The target is a DUF402 domain-containing protein from Thermoactinomycetaceae.

Target sequence: MIPKKGDTIRIESLKYGNLMHRAWKKSVILLPGEPLVLANYNAKVVEKNGVEWDFPGLAICLFSKRDWFHTVILYDDQFRLKEYYCNIASPYWWDEAGKTLCYIDYDWDLIVKPDWHYQWVDGDEFEANRLHYGYPQTVVDSVNRAKQELEGRVLRQEEPFSPEFAPFWYHQYLMLKTEAG

The site is a helical surface with flanking loops, and the binder is an antibody Fv.

Starting design: VH: DVQLQESGPSLVKPSQTLSLTCSVTGDSITRRAWSWIRKFPGNRLEYMGYVSYNGLVFYNPSLKSRISITRDTSKNQYYLDLNSVTTEDTATYYCANGGAAYWGQGTLVTVSA VL: DIVLTQSPATLSVTPGNSVSLSCRASQSVDFFLHWYQQKSHESPRLLIKYAKTRESGIPSRFRGRGRGTRFRLSINSVETEDFGMYFCQQLQLLPFTFGGGTKLEIK

Modelled complex:
Amino acid sequence: MIPKKGDTIRIESLKYGNLMHRAWKKSVILLPGEPLVLANYNAKVVEKNGVEWDFPGLAICLFSKRDWFHTVILYDDQFRLKEYYCNIASPYWWDEAGKTLCYIDYDWDLIVKPDWHYQWVDGDEFEANRLHYGYPQTVVDSVNRAKQELEGRVLRQEEPFSPEFAPFWYHQYLMLKTEAG
Amino acid sequence: DVQLQESGPSLVKPSQTLSLTCSVTGDSITRRAWSWIRKFPGNRLEYMGYVSYNGLVFYNPSLKSRISITRDTSKNQYYLDLNSVTTEDTATYYCANGGAAYWGQGTLVTVSA
Amino acid sequence: DIVLTQSPATLSVTPGNSVSLSCRASQSVDFFLHWYQQKSHESPRLLIKYAKTRESGIPSRFRGRGRGTRFRLSINSVETEDFGMYFCQQLQLLPFTFGGGTKLEIK
């Protein structure tokens, strides 16, 4: 099936070797295509041990079929930008049913605050997993290129790292809710 | 060094469409959002709308269906069309990036019979 | 829409003295507030972004502060090139509204 605006899908984050890591049960498509833009609100999150919990608030996710990262806009309880959470990960793919978006998590995350201060985290996890799973050099090269691209975008304030971006997608989310309501 | 330059008519008659062009140099129009902002006599500024890096638009509800913002990526230009103008649309029109960090020089458009 | 109210409307000052300009929002904009300067016959120039971060090339005599609904722009030891209009803008919710401005003029 071709995903369309308003469809509900599941997101699955995998570790190398297609091992389930974490899932978000229900997200709505705001924009099909490239980028693929999804929203979830108070999402049900499933951990690999089966424990479920609610992630409070609005998250808007931007996925790419080409880039080795995706961006999550996290909003606070007043729908203001809280932070960007950018995951270094494989490009996404659809499962056979076309209802689950899948990607491989490659450990590094970039946290970008609303004032554009940023921090890389989990680099020690990347090094440990690189050795443990034996990441191919092509993966390592793709991860390094993605890190350089993301950091460059923050420094140059290129999208998604500009002040209009989070308000725009919140507006798109509100428009979808109004149409459904 | 990003530069924005507005161009278009300085005089428009009531009920006509005001059409302006912003030429962008020093950056690709596909890397950022690009906005139109106007300043009325009396120093009131209004954010009119923008076009995103992938072509999606936002329009200020105060302009209703009168506004259209489009772009031509091959010319690295984006455009403002404002329909059914009145004398109350007399203003200096600026192009700017989506967050208004940098601005064109502005162009005065007078709406007069 | 979020309404920004700037005060005073006009502020007269002798060069060398310090001033403080106010911007009040009708609802919280957190720190998503910018300050602009516009001199006669020029485009607006971004001075302060995100309530308190000076844009590159802006003199240290310009200082922003505030969060939520109340913001101030301070100019320590006003210089003759500082006279002109000052606007605040919120970037919390579209449309990104502006304040009505404060005119800084020579006393």
């Amino acid at each position: 099936m071709i995903p369309k605006k308003g469809d509900t899908i599941r997101i699955e984050s995998l570790k190398y070797g297609n091992l389930m890591h974490r899932a978000w049960k229900k997200s709505v498509i705001l924009l099909p295509g490239e980028p693929l833009v999804l929203a979830n609100y108070n999402a049900k999150v499933v951990e690999k041990n089966g424990v479920e919990w609610d992630f409070p608030g609005l998250a808007i996710c931007l996925f790419s079929k080409r880039d080795w990262f995706h961006t999550v806009i996290l909003y606070d309880d007043q729908f203001r930008l809280k932070e960007y959470y950018c995951n270094i990960a494989s490009p996404y793919w659809w499962d056979e049913a076309g209802k689950t978006l899948c990607y491989i998590d490659y450990d590094w995350d970039l946290i970008v605050k609303p004032d554009w201060h940023y921090q890389w985290v989990d680099g020690d996890e990347f090094e440990a997993n690189r050795l443990h799973y034996g990441y191919p050099q092509t993966v390592v090269d793709s991860v390094n290129r993605a890190k350089q691209e993301l950091e460059g975008r923050v420094l140059r304030q290129e999208e998604p790292f500009s002040p209009e971006f989070a308000p725009f997608w919140y507006h798109q989310y509100l428009m979808l809710k109004t149409e459904a309501g | 060094d990003v530069q924005l330059q507005e161009s278009g008519p300085s005089l428009v008659k009531p009920s006509q469409t005001l059409s302006l062009t912003c030429s962008v140099t020093g950056d690709s129009i596909t890397r950022r959002a690009w906005s139109w902002i106007r300043k009325f006599p009396g120093n009131r500024l209004e954010y009119m709308g923008y076009v995103s890096y992938n072509g999606l638009v936002f329009y200020n509800p105060s302009l209703k269906s009168r506004i259209s913002i489009t772009r031509d990526t091959s010319k690295n230009q984006y455009y403002l069309d404002l329909n059914s103008v009145t004398t109350e649309d007399t203003a200096t029109y600026y192009c700017a990036n989506g967050g208004a960090a940098y601005w064109g020089q502005g162009t005065l458009v007078t709406v007069s019979a | 829409d979020i309404v920004l109210t700037q005060s005073p409307a006009t502020l007269s000052v002798t060069p060398g003295n310090s001033v403080s300009l106010s911007c009040r929002a009708s609802q919280s904009v957190d720190f998503f507030l910018h300050w602009y300067q516009q001199k006669s016959h020029e485009s607006p120039r971004l001075l302060i972004k995100y309530a308190k971060t000076r844009e590159s090339g802006i003199p240290s005599r310009f200082r922003g502060r505030g969060r939520g609904t109340r913001f101030r722009l301070s100019i320590n030891s006003v210089e003759t090139e500082d006279f002109g209009m000052y606007f605040c803008q919120q970037l919390q919710l579209l449309p990104f509204t502006f304040g009505g401005g404060t005119k800084l003029e020579i006393k």

At the site, Glu164 lies beside a largely hydrophobic stretch that includes Phe165, Pro167, Phe168 and Trp169, while the loops supply Arg80, Leu81, Pro114 and Gln157 to Glu159. Target residues carry no prefix, and H: and L: mark the binder's heavy and light chains, each numbered sequentially. All structures and outcomes here are computed predictions, and none comes from an assay. Each mutant is compared with its parent, the best design so far.

Q: What happens when H:Y50R and H:G99N are made together?

A: The mutant is predicted to bind far more weakly. In the parent, H:Tyr50 of CDR-H2 lies against Glu164 and Phe168 and hydrogen-bonds to the Glu164 backbone, while the backbone of H:Gly99 in CDR-H3 also bonds to Glu164. The mutant cannot be placed reliably on the target, and either substitution could be responsible.

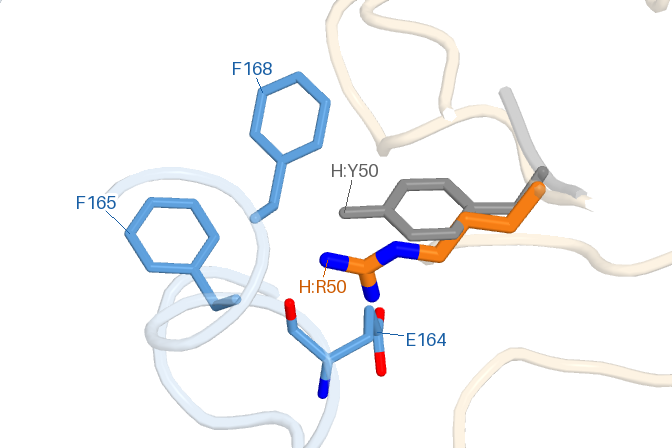
H:Y50R is laid onto the parent's pose, with the old side chain gray, the new one orange, and target residues Glu164, Phe165 and Phe168 blue. Each close-up shows one of several predicted models, with close polar atoms joined by dashes; the text follows the consensus of the predictions, so the two can differ.

Q: What about H:G98D, in CDR-H3?

A: It is a far poorer predicted binder. H:Gly98 only grazes Glu164, and the aspartate mutant has no dependable modelled position. A side chain here may crowd the loop, and a negative one may also repel Glu164.

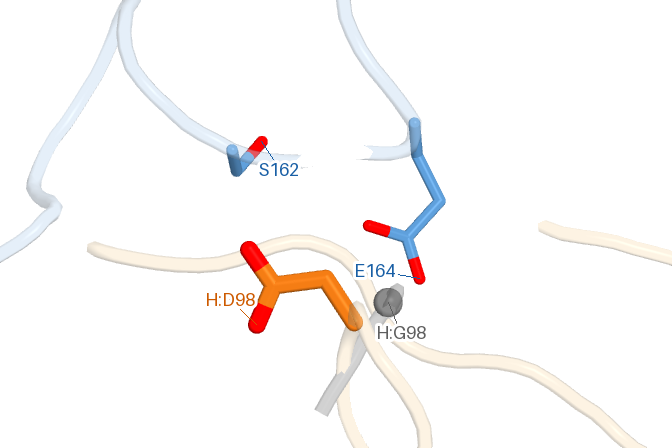
H:G98D is shown with Ser162 and Glu164.

Q: How does L:F32M, in CDR-L1, fare?

A: It is predicted to be neutral, so the parent stays. L:Phe32 rests against Leu81 and Pro114, whereas methionine meets Pro163. One hydrophobic contact seems to stand in for another.

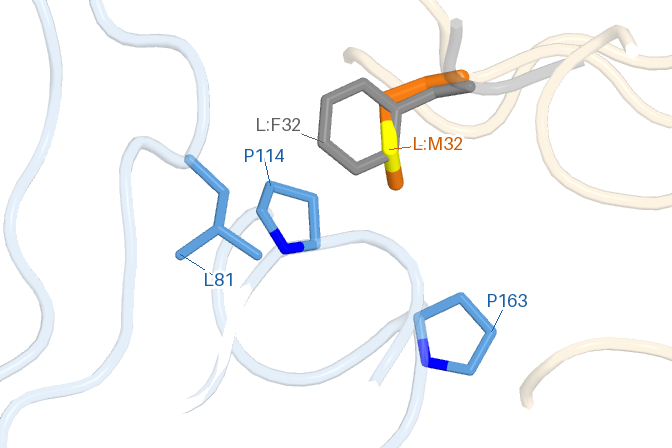
L:F32M is shown with Leu81, Pro114 and Pro163.

Q: And L:D30G, in the same loop?

A: This mutant is predicted to bind more tightly and becomes the parent. Aspartate and glycine alike only brush Arg80, and elsewhere H:Arg31 comes near the similarly charged Arg156. These contacts do not explain the gain.

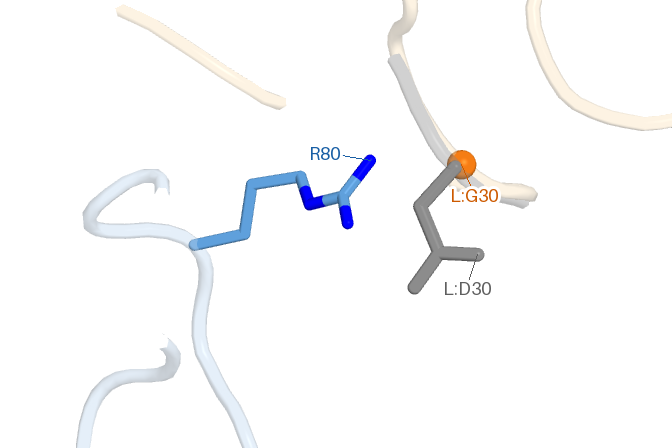
L:D30G is shown with Arg80.

Q: What does L:F32L do?

A: It is predicted to be deleterious. Leucine keeps no steady hold on the target where phenylalanine met Leu81 and Pro114. Neighbouring L:Phe31 also loses Pro114, although L:Tyr50 gains Pro163. Leucine perhaps lacks the reach of phenylalanine or methionine.

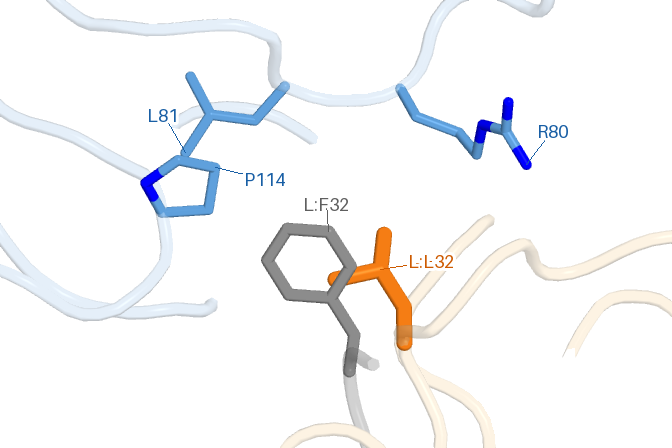
L:F32L is shown with Arg80, Leu81 and Pro114.

Q: What follows from pairing H:S52Y with L:F96Y?

A: Predicted binding is far weaker. In the parent, H:Ser52 of CDR-H2 scarcely reaches Glu159, and L:Phe96 of CDR-L3 sits against Glu164 and Pro167. Both substitutions add bulk, so crowding is plausible, but no reliable complex emerges and neither can be singled out.

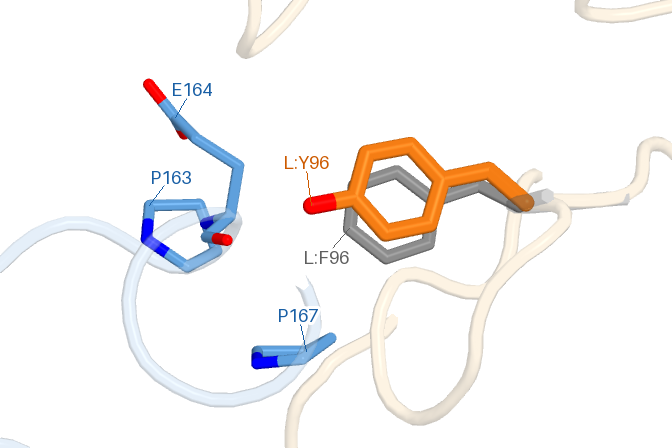
L:F96Y is shown with Pro163, Glu164 and Pro167.

Q: What if H:G98I accompanies L:F32M?

A: The pair is predicted to be strongly deleterious. It yields no trustworthy pose to compare with the parent's. Since L:F32M alone is neutral in the starting design, suspicion falls on isoleucine, which may not fit where glycine skirts Glu164.

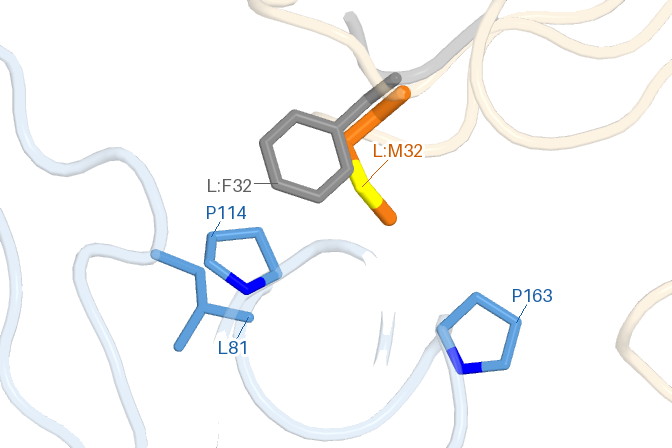
L:F32M in this double mutant is shown with Leu81, Pro114 and Pro163.

Q: How do H:Y53R and H:F58Y, both in CDR-H2, fare together?

A: They give a better predicted binder, and both are carried forward. H:Arg53 retains the old tyrosine's packing and backbone hydrogen bond with Glu159, and H:Tyr58 lies against Phe168 and His171 as phenylalanine does. Arginine may suit the acidic Glu159, but it also sits near the positive Arg153. The gain cannot be assigned to either substitution.

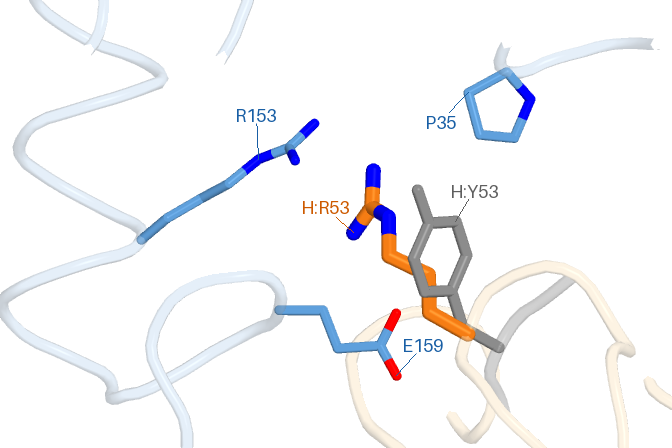
H:Y53R is shown with Pro35, Arg153 and Glu159.

Q: What is the effect of H:R32W, in CDR-H1?

A: The mutant is predicted to bind much more weakly. H:Arg32 hydrogen-bonds to the backbone of Arg156 and Gln157, while tryptophan simply leans on Glu158. The backbone bond between H:Arg31 and Glu159 also disappears, as does the contact of L:Phe31 with Pro114. Aromatic packing apparently cannot replace this polar network.

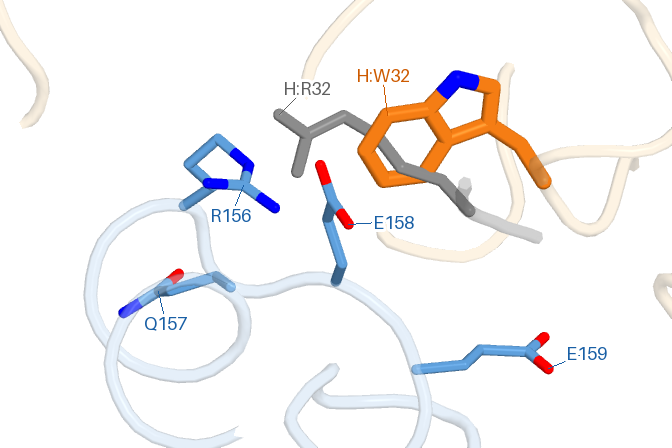
H:R32W is shown with Arg156, Gln157, Glu158 and Glu159.

Q: What is the effect of H:S52L?

A: It is predicted to be beneficial and joins the parent. Where serine hardly meets Glu159, leucine nestles against Phe165, Phe168 and Trp169. H:Tyr50 also regains its bond to the Glu164 backbone, while L:Leu94 loses Phe168. Covering the aromatic patch with a nonpolar side chain probably accounts for the gain.

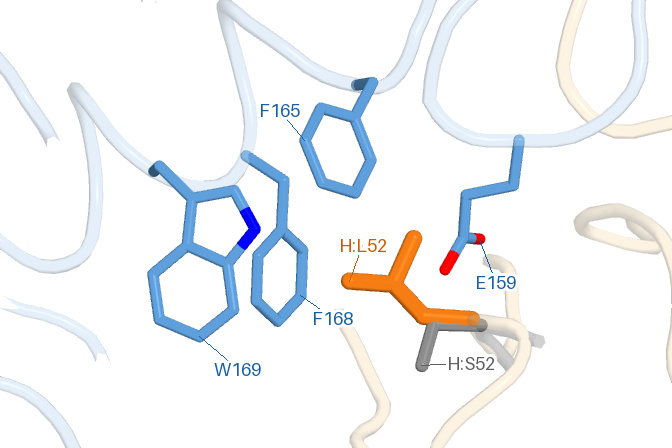
H:S52L is shown with Glu159, Phe165, Phe168 and Trp169.

Q: What comes of H:L52G with H:G99H?

A: The result is a far poorer predicted binder. Glycine at H:52 gives up the aromatic patch. H:His99 touches Pro163 and Glu164 and hydrogen-bonds to the latter, replacing the backbone bond from H:Gly99. Losing leucine probably matters, but histidine may carry its own cost.

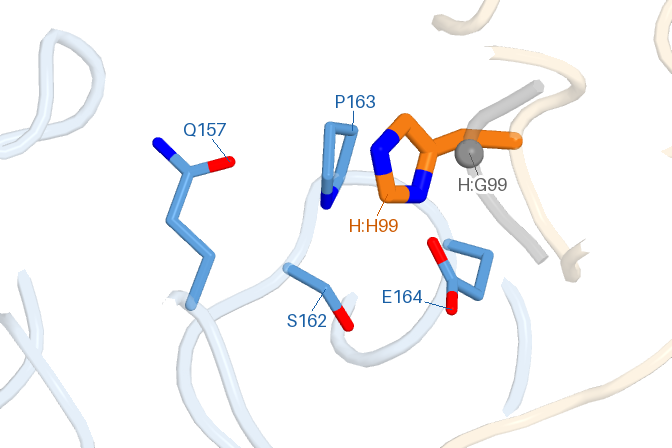
H:G99H is shown with Gln157, Ser162, Pro163 and Glu164.

Q: How does H:G98S compare with the parent?

A: It is predicted to bind more weakly. Serine adds only a glancing contact with Ser162 to the faint one with Glu164. Alongside the aspartate and isoleucine mutants, this suggests that the loop needs glycine's small size or backbone freedom.

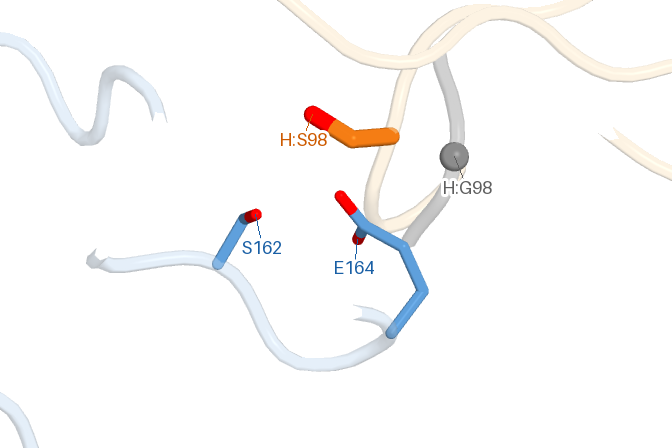
H:G98S is shown with Ser162 and Glu164.

Q: What about H:L56R, in CDR-H2, together with L:F32D?

A: The combination is predicted to be strongly deleterious. H:Arg56 keeps leucine's contacts with Leu31 and Phe168 but loses Trp169. L:Asp32 makes no lasting contact where phenylalanine meets Arg80, Leu81 and Pro114. Both put charge against largely nonpolar surfaces, so either or both may be costly.

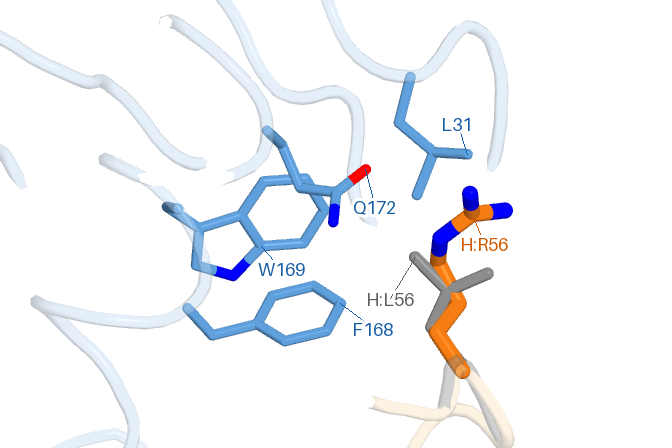
H:L56R is shown with Leu31, Phe168 and Trp169.

Q: What do H:L52V and H:V57T do together?

A: Predicted binding is about the same, and the parent stays. H:Val52 keeps Phe168 but loses Phe165 and Trp169, while H:57 only skims Phe168 as either residue. A smaller hydrophobic side chain may suffice at H:52, though threonine could be masking a cost.

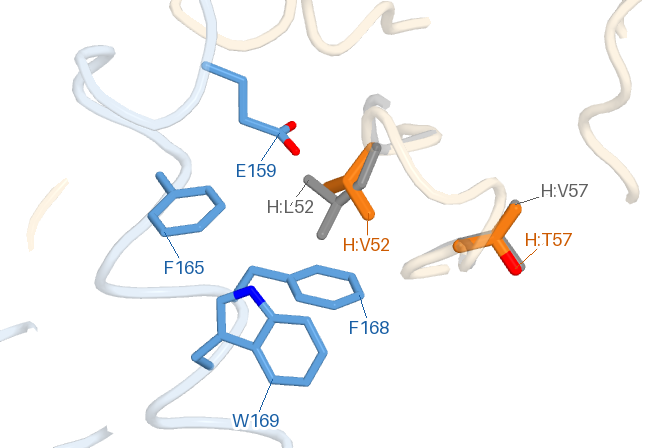
H:L52V and H:V57T are shown with Glu159, Phe165, Phe168 and Trp169.

Q: And L:L94T, in CDR-L3?

A: It is predicted to be neutral and is not kept. Threonine retains leucine's contact with Pro167 and loses His171, while H:Tyr50 gains a hydrogen bond to the Phe168 backbone. These changes may offset each other.

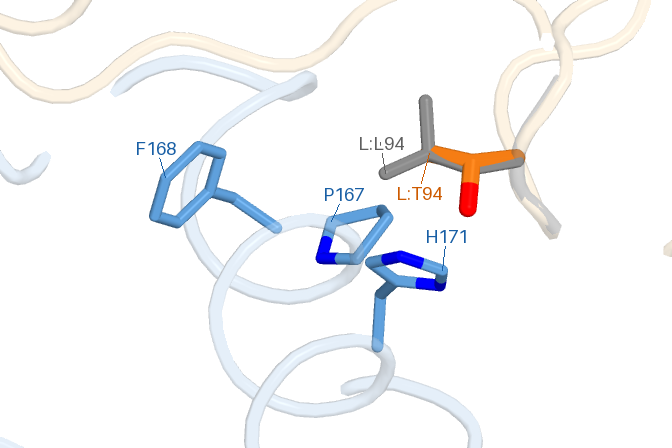
L:L94T is shown with Pro167, Phe168 and His171.

The best design carries H:S52L, H:Y53R, H:F58Y and L:D30G. It is predicted to bind far more tightly than the starting design, and its interface is modelled with confidence.

Final design: VH: DVQLQESGPSLVKPSQTLSLTCSVTGDSITRRAWSWIRKFPGNRLEYMGYVLRNGLVYYNPSLKSRISITRDTSKNQYYLDLNSVTTEDTATYYCANGGAAYWGQGTLVTVSA VL: DIVLTQSPATLSVTPGNSVSLSCRASQSVGFFLHWYQQKSHESPRLLIKYAKTRESGIPSRFRGRGRGTRFRLSINSVETEDFGMYFCQQLQLLPFTFGGGTKLEIK

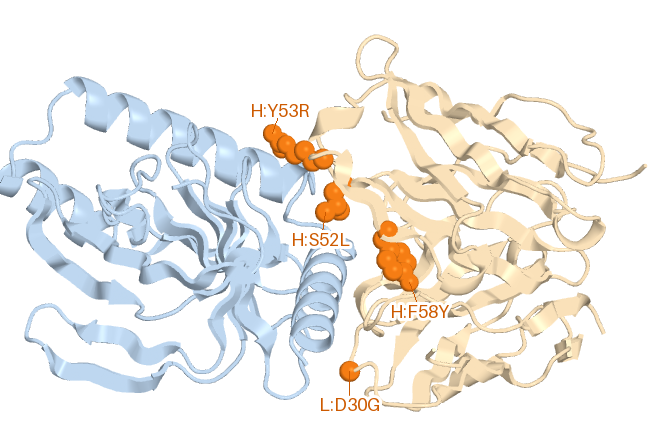
The final complex has the target in pale blue and the binder in pale orange, with side chains that differ from the start as orange spheres.

For this target, the predictions favor hydrophobic cover around Phe168, supplied by H:Tyr50, H:Leu52, H:Leu56 and an aromatic residue at H:58. They favor hydrogen bonds from H:Arg32 to the backbone of Arg156 and Gln157, and from H:Tyr50 and the H:Gly99 backbone to Glu164. Glycine is preferred at H:98 and over aspartate at L:30, while L:32 takes phenylalanine or methionine. H:Arg53 and H:Tyr58 are supported only as a pair.

The predictions argue against a side chain at H:98, tryptophan at H:32 and leucine at L:32. With less certainty, since the evidence comes from double mutants, they also discourage replacing H:Tyr50 or H:Gly99, placing tyrosine at H:52 or L:96, and putting charge at H:56 or L:32.